The target was an RNA-binding S4 domain-containing protein from Alphaproteobacteria.

Target sequence: MRIDRFLFFIRLVKSRTLAQGIVAEGRIRIDGRRAAKPSEEVREGSVIALPLRGEVRVIRVLTLPKRRGPPAEARAHYDEIPANVSQENGGD

Starting nanobody binder, numbered sequentially along the chain: QVQLQESGGGLVQPGGSLRLSCTASESNVNYVILGWYRQISGKERELVARIIIVGNKIDYSDSVKGRFTITRDNTKNTVYLQMNSLKRGDTAVYYCNALYNRNNEAHDIWGQGTQVTVSS

Here is the predicted structure of the unmutated complex.
Amino acid sequence: MRIDRFLFFIRLVKSRTLAQGIVAEGRIRIDGRRAAKPSEEVREGSVIALPLRGEVRVIRVLTLPKRRGPPAEARAHYDEIPANVSQENGGD
Amino acid sequence: QVQLQESGGGLVQPGGSLRLSCTASESNVNYVILGWYRQISGKERELVARIIIVGNKIDYSDSVKGRFTITRDNTKNTVYLQMNSLKRGDTAVYYCNALYNRNNEAHDIWGQGTQVTVSS
Repeated sequence: MRIDRFLFFIRLVKSRTLAQGIVAEGRIRIDGRRAAKPSEEVREGSVIALPLRGEVRVIRVLTLPKRRGPPAEARAHYDEIPANVSQENGGD
Repeated sequence: QVQLQESGGGLVQPGGSLRLSCTASESNVNYVILGWYRQISGKERELVARIIIVGNKIDYSDSVKGRFTITRDNTKNTVYLQMNSLKRGDTAVYYCNALYNRNNEAHDIWGQGTQVTVSS
């Protein structure tokens, strides 16, 4: 499934155009690889890292959505991996 | 920048064992995932094993489950891949991988890779 469609279907972004823009900025990772184009493949078990609202989001794909459904349906397709652990020295 | 140093690759006969090591250059980094991927010649890079740091959850690909074991030595900033019952189909370049969060930005880094060859 395309990354741009996936992000739209699971309601992490409001439109496919916005998803395509985020991918084009080069800040999305899929299974350790930078997503170079909006058509990059997402599979069940993929780990996706992306910036949203000033924070890093890391998600694991559980199942692939067939539509942009209601929020509860969208949320069932992925798990959140905690990525924002507090640290006193976040980088020197 | 965090850097990853791999070791332990080589030539081994079918049924043999190898242990890969990967040491990260920085210890005070907010690591999210540490793991191993491999690239079999002519194929795309694929997951072998990864550790999700919070909760210490481990994912294995189905092709290695029961034969390979990933472990982490937090005190030495090192992750290991113990590979037992090796098969010719395990021949690949093995890459250490880390995903970490620094300054609200995801960083994804790779080692240079180490060759594992399973051949009689």

All structures and binding effects reported here came from prediction rather than measurement.

Given R50Y in CDR2, the binder was predicted to bind the target worse. R50 had formed a salt bridge with target D31 and a hydrogen bond to the backbone of target G45. The mutant had no reliable pose, possibly because neutral tyrosine could not replace the charge pair.

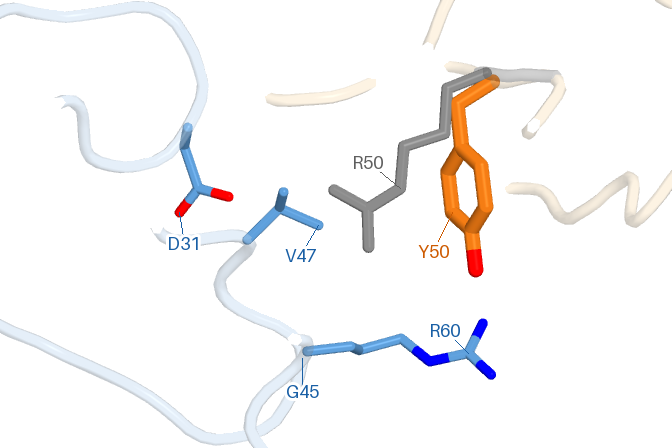
R50Y overlaid on the reference pose near target D31, G45, V47 and R60, with the old side chain gray, the new one orange and target residues blue. Dashes in these pictures mark polar contacts in a single prediction; the text follows the consensus of the predictions, so the two can differ.

The modelled interaction of the CDR2 mutant V54N lost strength against the reference, the best design so far. V54 had rested against target loop residues P82 and V85. No dependable pose emerged, and polar asparagine probably suited this nonpolar patch poorly.

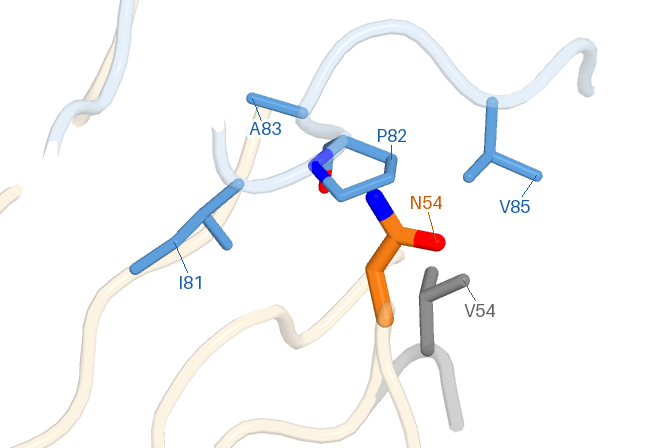
V54N overlaid on the reference pose near target I81, P82, A83 and V85.

N101W, in CDR3, was likely a large setback. N101 had touched target V56 and hydrogen-bonded to target N84 and the A83 backbone. The mutant could not be placed with confidence, suggesting that a bulky indole could not reproduce the amide's bonds.

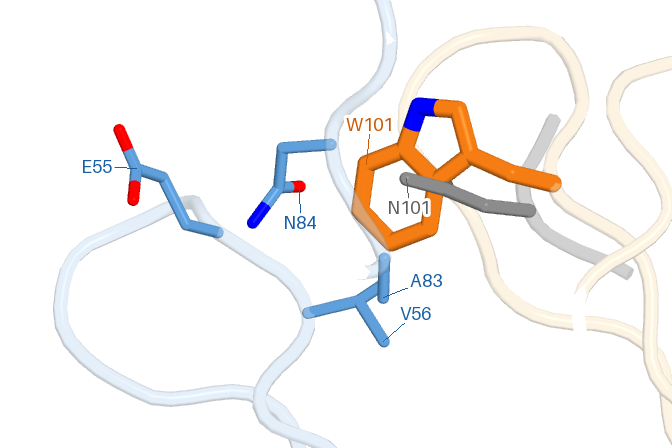
N101W overlaid on the reference pose near target E55, V56, A83 and N84.

With K57L in CDR2, the binder was predicted to bind much worse. K57 had sat near the like charge of target R60, so a neutral replacement might have been expected to help. Instead the pose became uncertain, which the contacts did not explain.

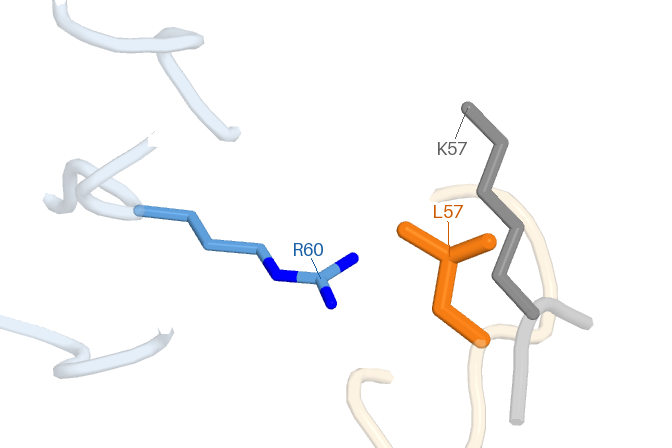
K57L beside target R60.

When A106Y was introduced into CDR3, predicted binding was greatly weakened. A106 had lain against V56 on a target strand. The mutant lacked a credible pose, perhaps because the space was too tight for an aromatic ring.

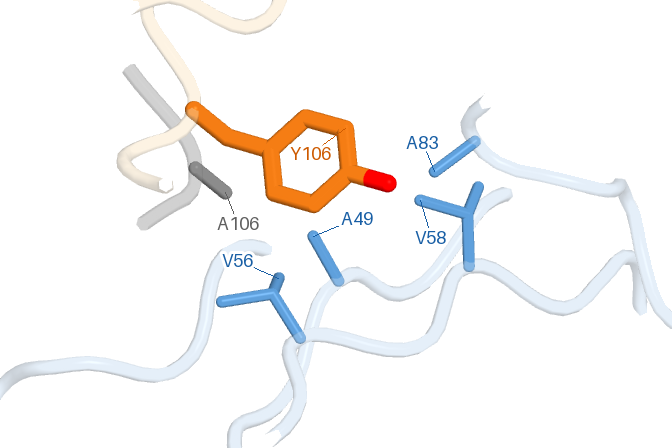
A106Y with target A49, V56, V58 and A83.

Given V54I, the binder was expected to bind far worse. Isoleucine added only one carbon to the valine that met target P82 and V85, yet no reliable pose was found. The contacts offered no clear reason.

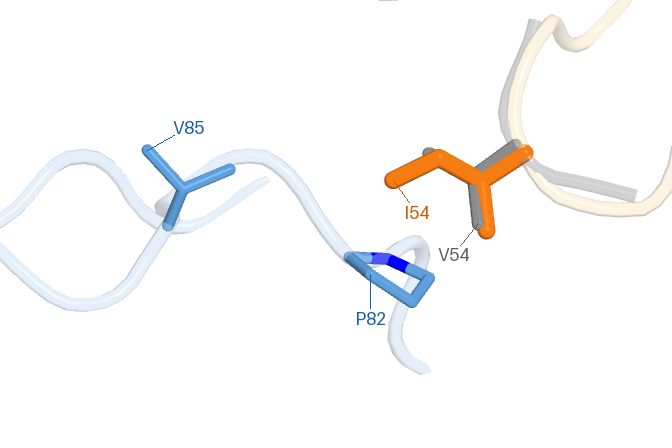
V54I with target P82 and V85.

The computed interaction of the CDR2 mutant G55V lost much of the reference's strength. G55 had made no consistent target contact, and the mutant's placement was uncertain. Glycine permits backbone angles that valine disfavors, so the loop's shape may have suffered.

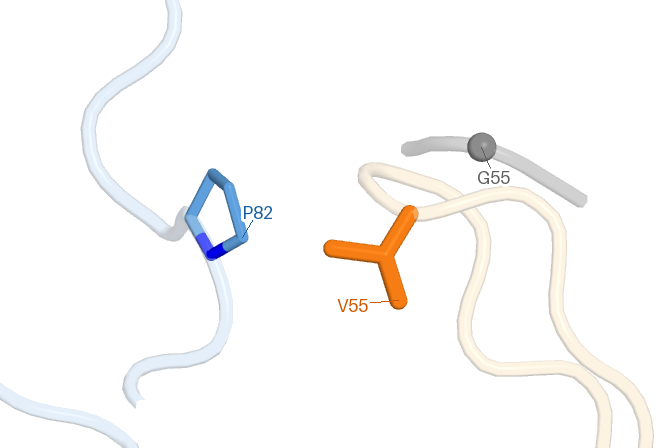
G55V overlaid on the reference pose near target P82.

N30F, in CDR1, was likely a wash. N30 had only grazed target A83, N84, V85 and Q87, whereas phenylalanine lay firmly against the first three. The added packing brought no evident benefit, and N30 was retained.

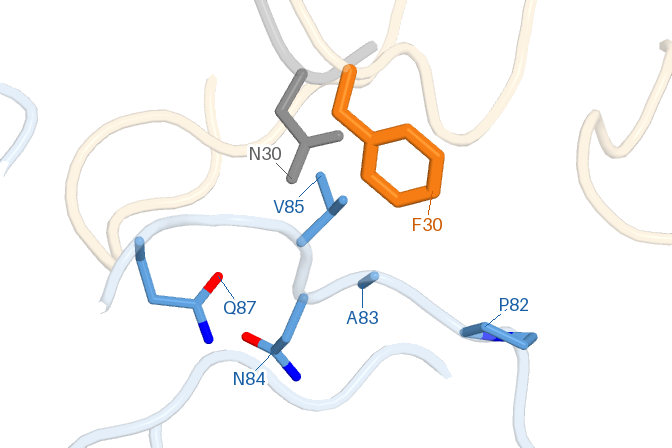
N30F with target P82, A83, N84, V85 and Q87.

With V32L in CDR1, the binder was predicted to bind worse. V32 had fitted against both target strand residue V58 and target loop residue A83. Leucine gave no trustworthy pose and may have been too long for that space.

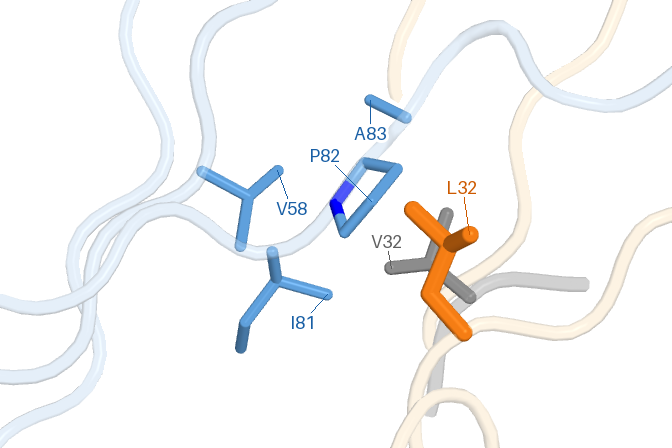
V32L with target V58, I81, P82 and A83.

When N104F was introduced into CDR3, modelled binding fell sharply. N104 had brushed target G54, V56 and N84, and the mutant could not be positioned reliably. Such light contacts did not account for so large a loss.

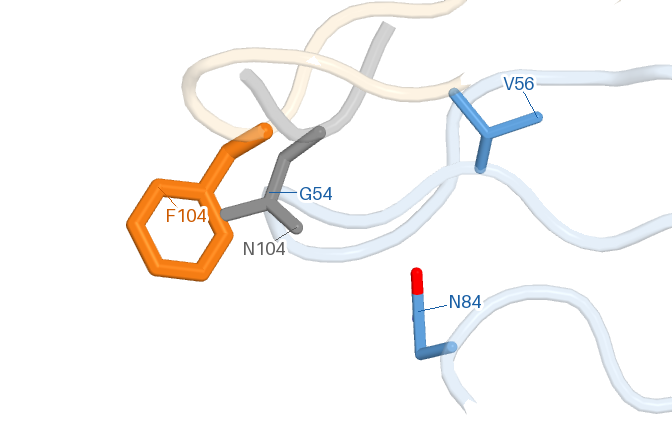
N104F with target G54, V56 and N84.

Given R50H, the binder was predicted to bind much worse. As with tyrosine, no secure pose remained. Histidine is short and mostly uncharged, so both results suggested that arginine's reach and charge were needed to engage target D31 and the G45 backbone.

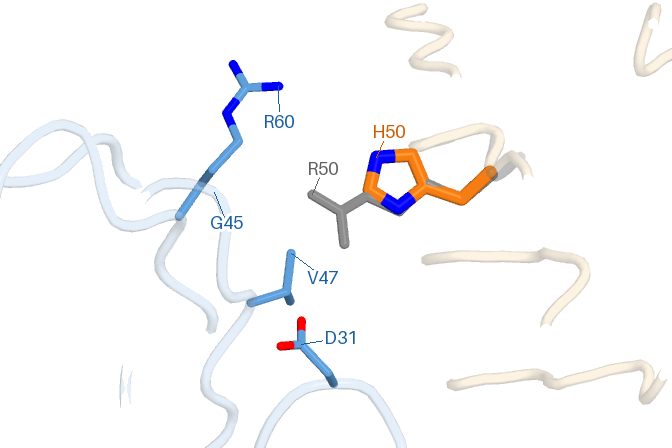
R50H overlaid on the reference pose near target D31, G45, V47 and R60.

The modelled interaction of the CDR2 mutant I52Y gained strength over the reference. I52 had touched only target I81, while tyrosine also reached target strand residues V47 and R60. The ring probably filled unused space, offering a broad face to these aliphatic groups. This mutant became the reference.

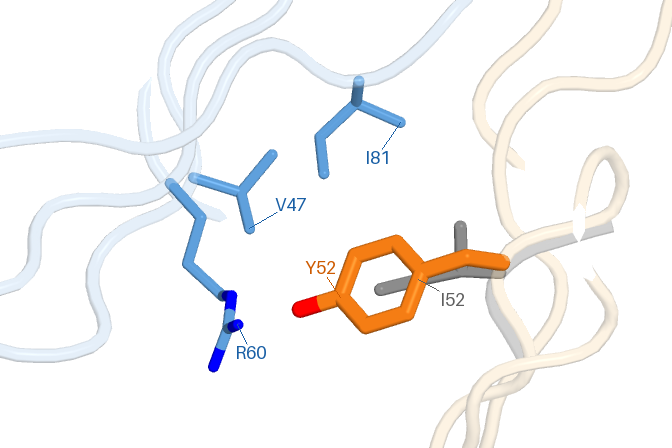
I52Y with target V47, R60 and I81.

D108S, in CDR3, was likely an improvement. In the I52Y reference, D108 had contacted only target G32. Serine lay against target R29 and G32 and hydrogen-bonded to the G32 backbone, recovering contacts that aspartate had made in the starting design. Binder framework residue Y37 also gained contact with target D31. A smaller, neutral side chain may have let this loop of the target settle closer. D108S was carried forward with I52Y.

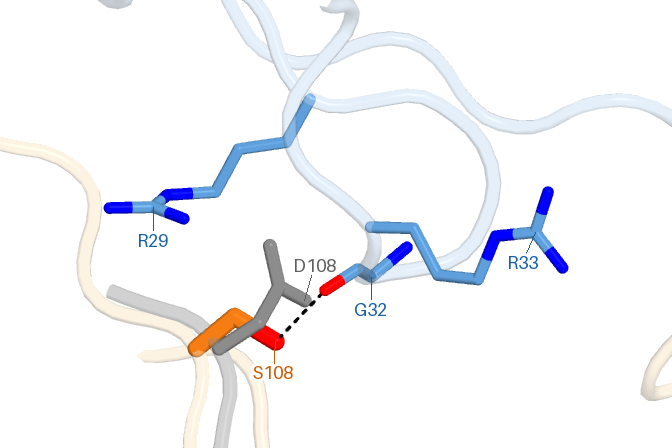
D108S with target R29, G32 and R33.

With I33T in CDR1, the binder was expected to bind far worse. I33 had made a hydrophobic contact with target V47, and the mutant had no convincing pose. Threonine kept the branched shape but was probably too small and polar to cover that valine.

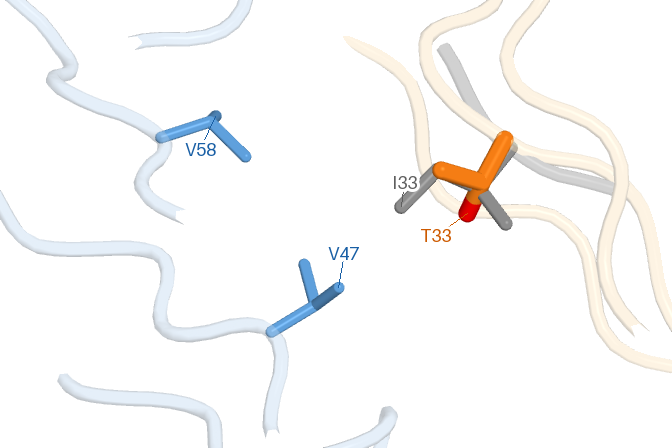
I33T with target V47 and V58.

When L99I was introduced into CDR3, predicted binding was greatly weakened. L99 had rested on target strand residues A49 and V58, but isoleucine merely skimmed target G32 and V47. A salt bridge between binder E105 and target R27 also disappeared. Since the two side chains are isomers, the position of the branch seemed to matter.

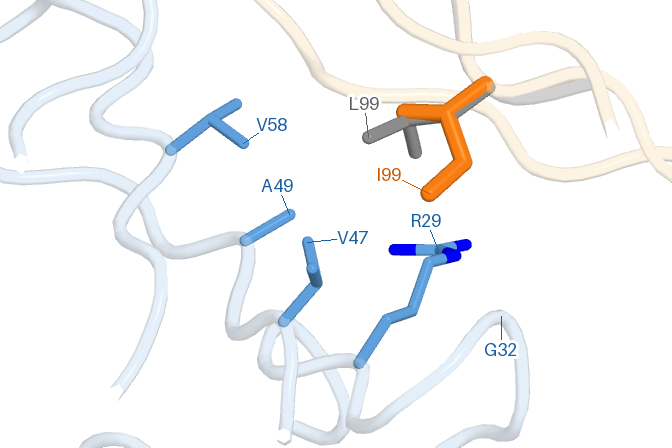
L99I with target R29, G32, V47, A49 and V58.

Given V54I on top of I52Y and D108S, the binder was expected to bind about as well as the reference. Here valine had touched only target P82. Isoleucine added target N84 and V85, and binder framework residue R45 met target R33. The contrast with the earlier V54I mutant suggested that tolerance depended on the surrounding interface. V54 was retained.

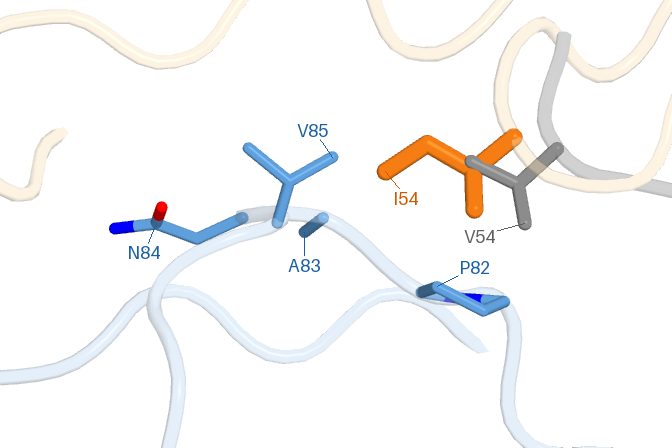
V54I with target P82, A83, N84 and V85.

The computed interaction of the N101D mutant lost considerable strength against the reference. N101's contacts with target V56, A83 and N84 vanished as the binder adopted a different pose. There, aspartate touched target P70, P71 and A72 and hydrogen-bonded to the backbone of A72 and E73. Aspartate matches asparagine in size but is charged and lacks its side-chain donor. Together with N101W, this pointed to a need for a small, neutral amide.

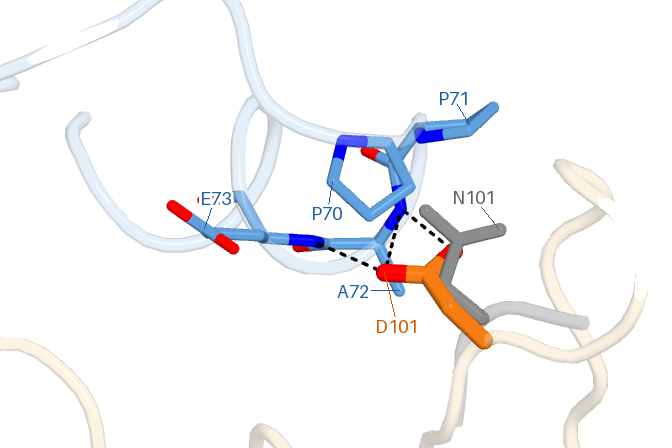
N101D near target P70, P71, A72 and E73, with the earlier binder overlaid on the new pose.

A106P was likely an improvement. Alanine had reached only target V56, whereas proline also nestled against target A49, L50 and P51. Its compact ring apparently fitted a hydrophobic surface where tyrosine had not, and may also have stiffened CDR3. The mutation joined I52Y and D108S in the reference.

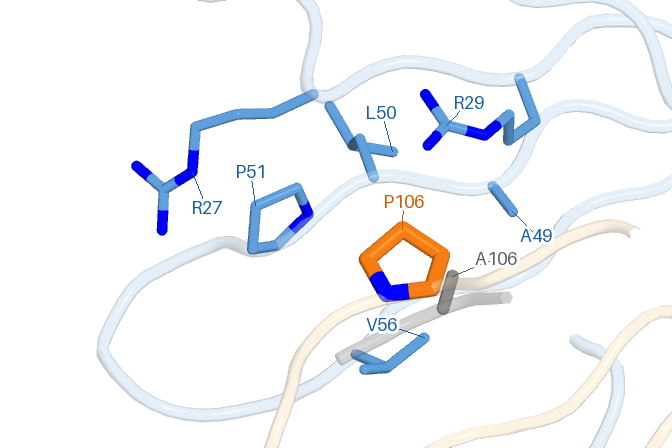
A106P with target R27, R29, A49, L50, P51 and V56.

With I33L in place, the binder was predicted to bind about the same. Leucine preserved isoleucine's contact with target V47. Set beside I33T, this suggested that hydrophobic bulk mattered more here than branching. I33 was retained.

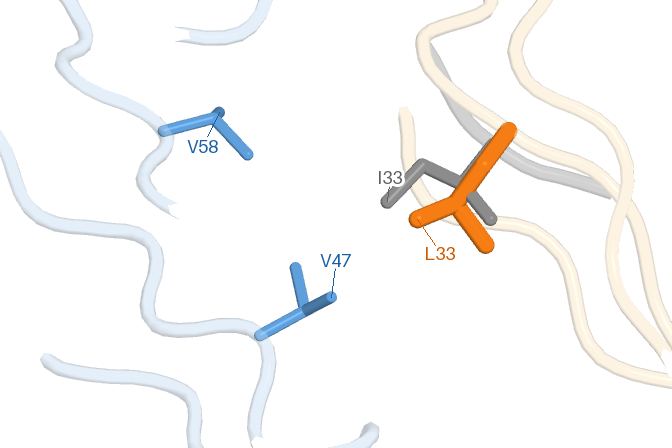
I33L with target V47 and V58.

The best design combined I52Y, D108S and A106P. It was predicted to bind far better than the starting nanobody, with a confidently modelled interface.

Final binder sequence: QVQLQESGGGLVQPGGSLRLSCTASESNVNYVILGWYRQISGKERELVARIYIVGNKIDYSDSVKGRFTITRDNTKNTVYLQMNSLKRGDTAVYYCNALYNRNNEPHSIWGQGTQVTVSS

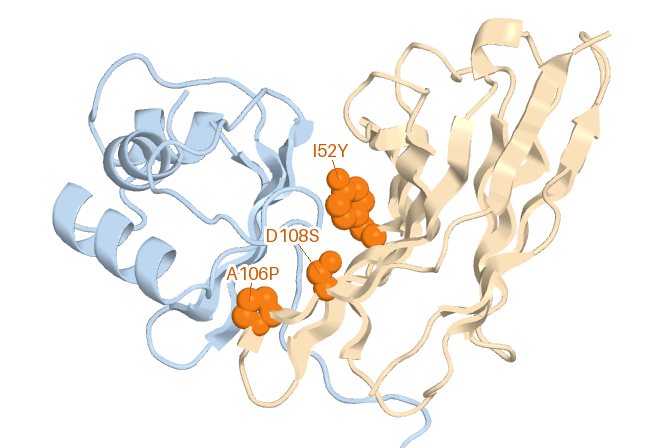
The final complex, with the target pale blue, the binder pale orange and the side chains that differ from the start as orange spheres.

Overall, the predictions favored close-fitting nonpolar side chains over the target's strands. These were binder V32 and L99 on target V58, isoleucine or leucine at binder position 33 on target V47, and binder P106 on target A49, L50, P51 and V56. An aromatic ring was favored at binder position 52, spanning target V47, R60 and I81. Target P82 and V85 suited valine at binder position 54, with isoleucine tolerated only in the later background.

Among polar contacts, the predictions favored a long cation at binder position 50 for target D31, a neutral amide at 101 for target A83 and N84, and a small hydroxyl side chain at 108 beside target G32. Binder D59 and E105 formed salt bridges with target R60 and R27, and binder W110 hydrogen-bonded to the target G32 backbone, although these positions were never mutated.

The predictions disfavored large aromatics at binder positions 101, 104 and 106, polar replacements at 33 and 54, a negative charge at 101, and the loss of R50. Even the modest changes V32L and L99I were unfavorable, as were the substitutions tried at binder G55 and K57, neither of which had made an obviously helpful target contact.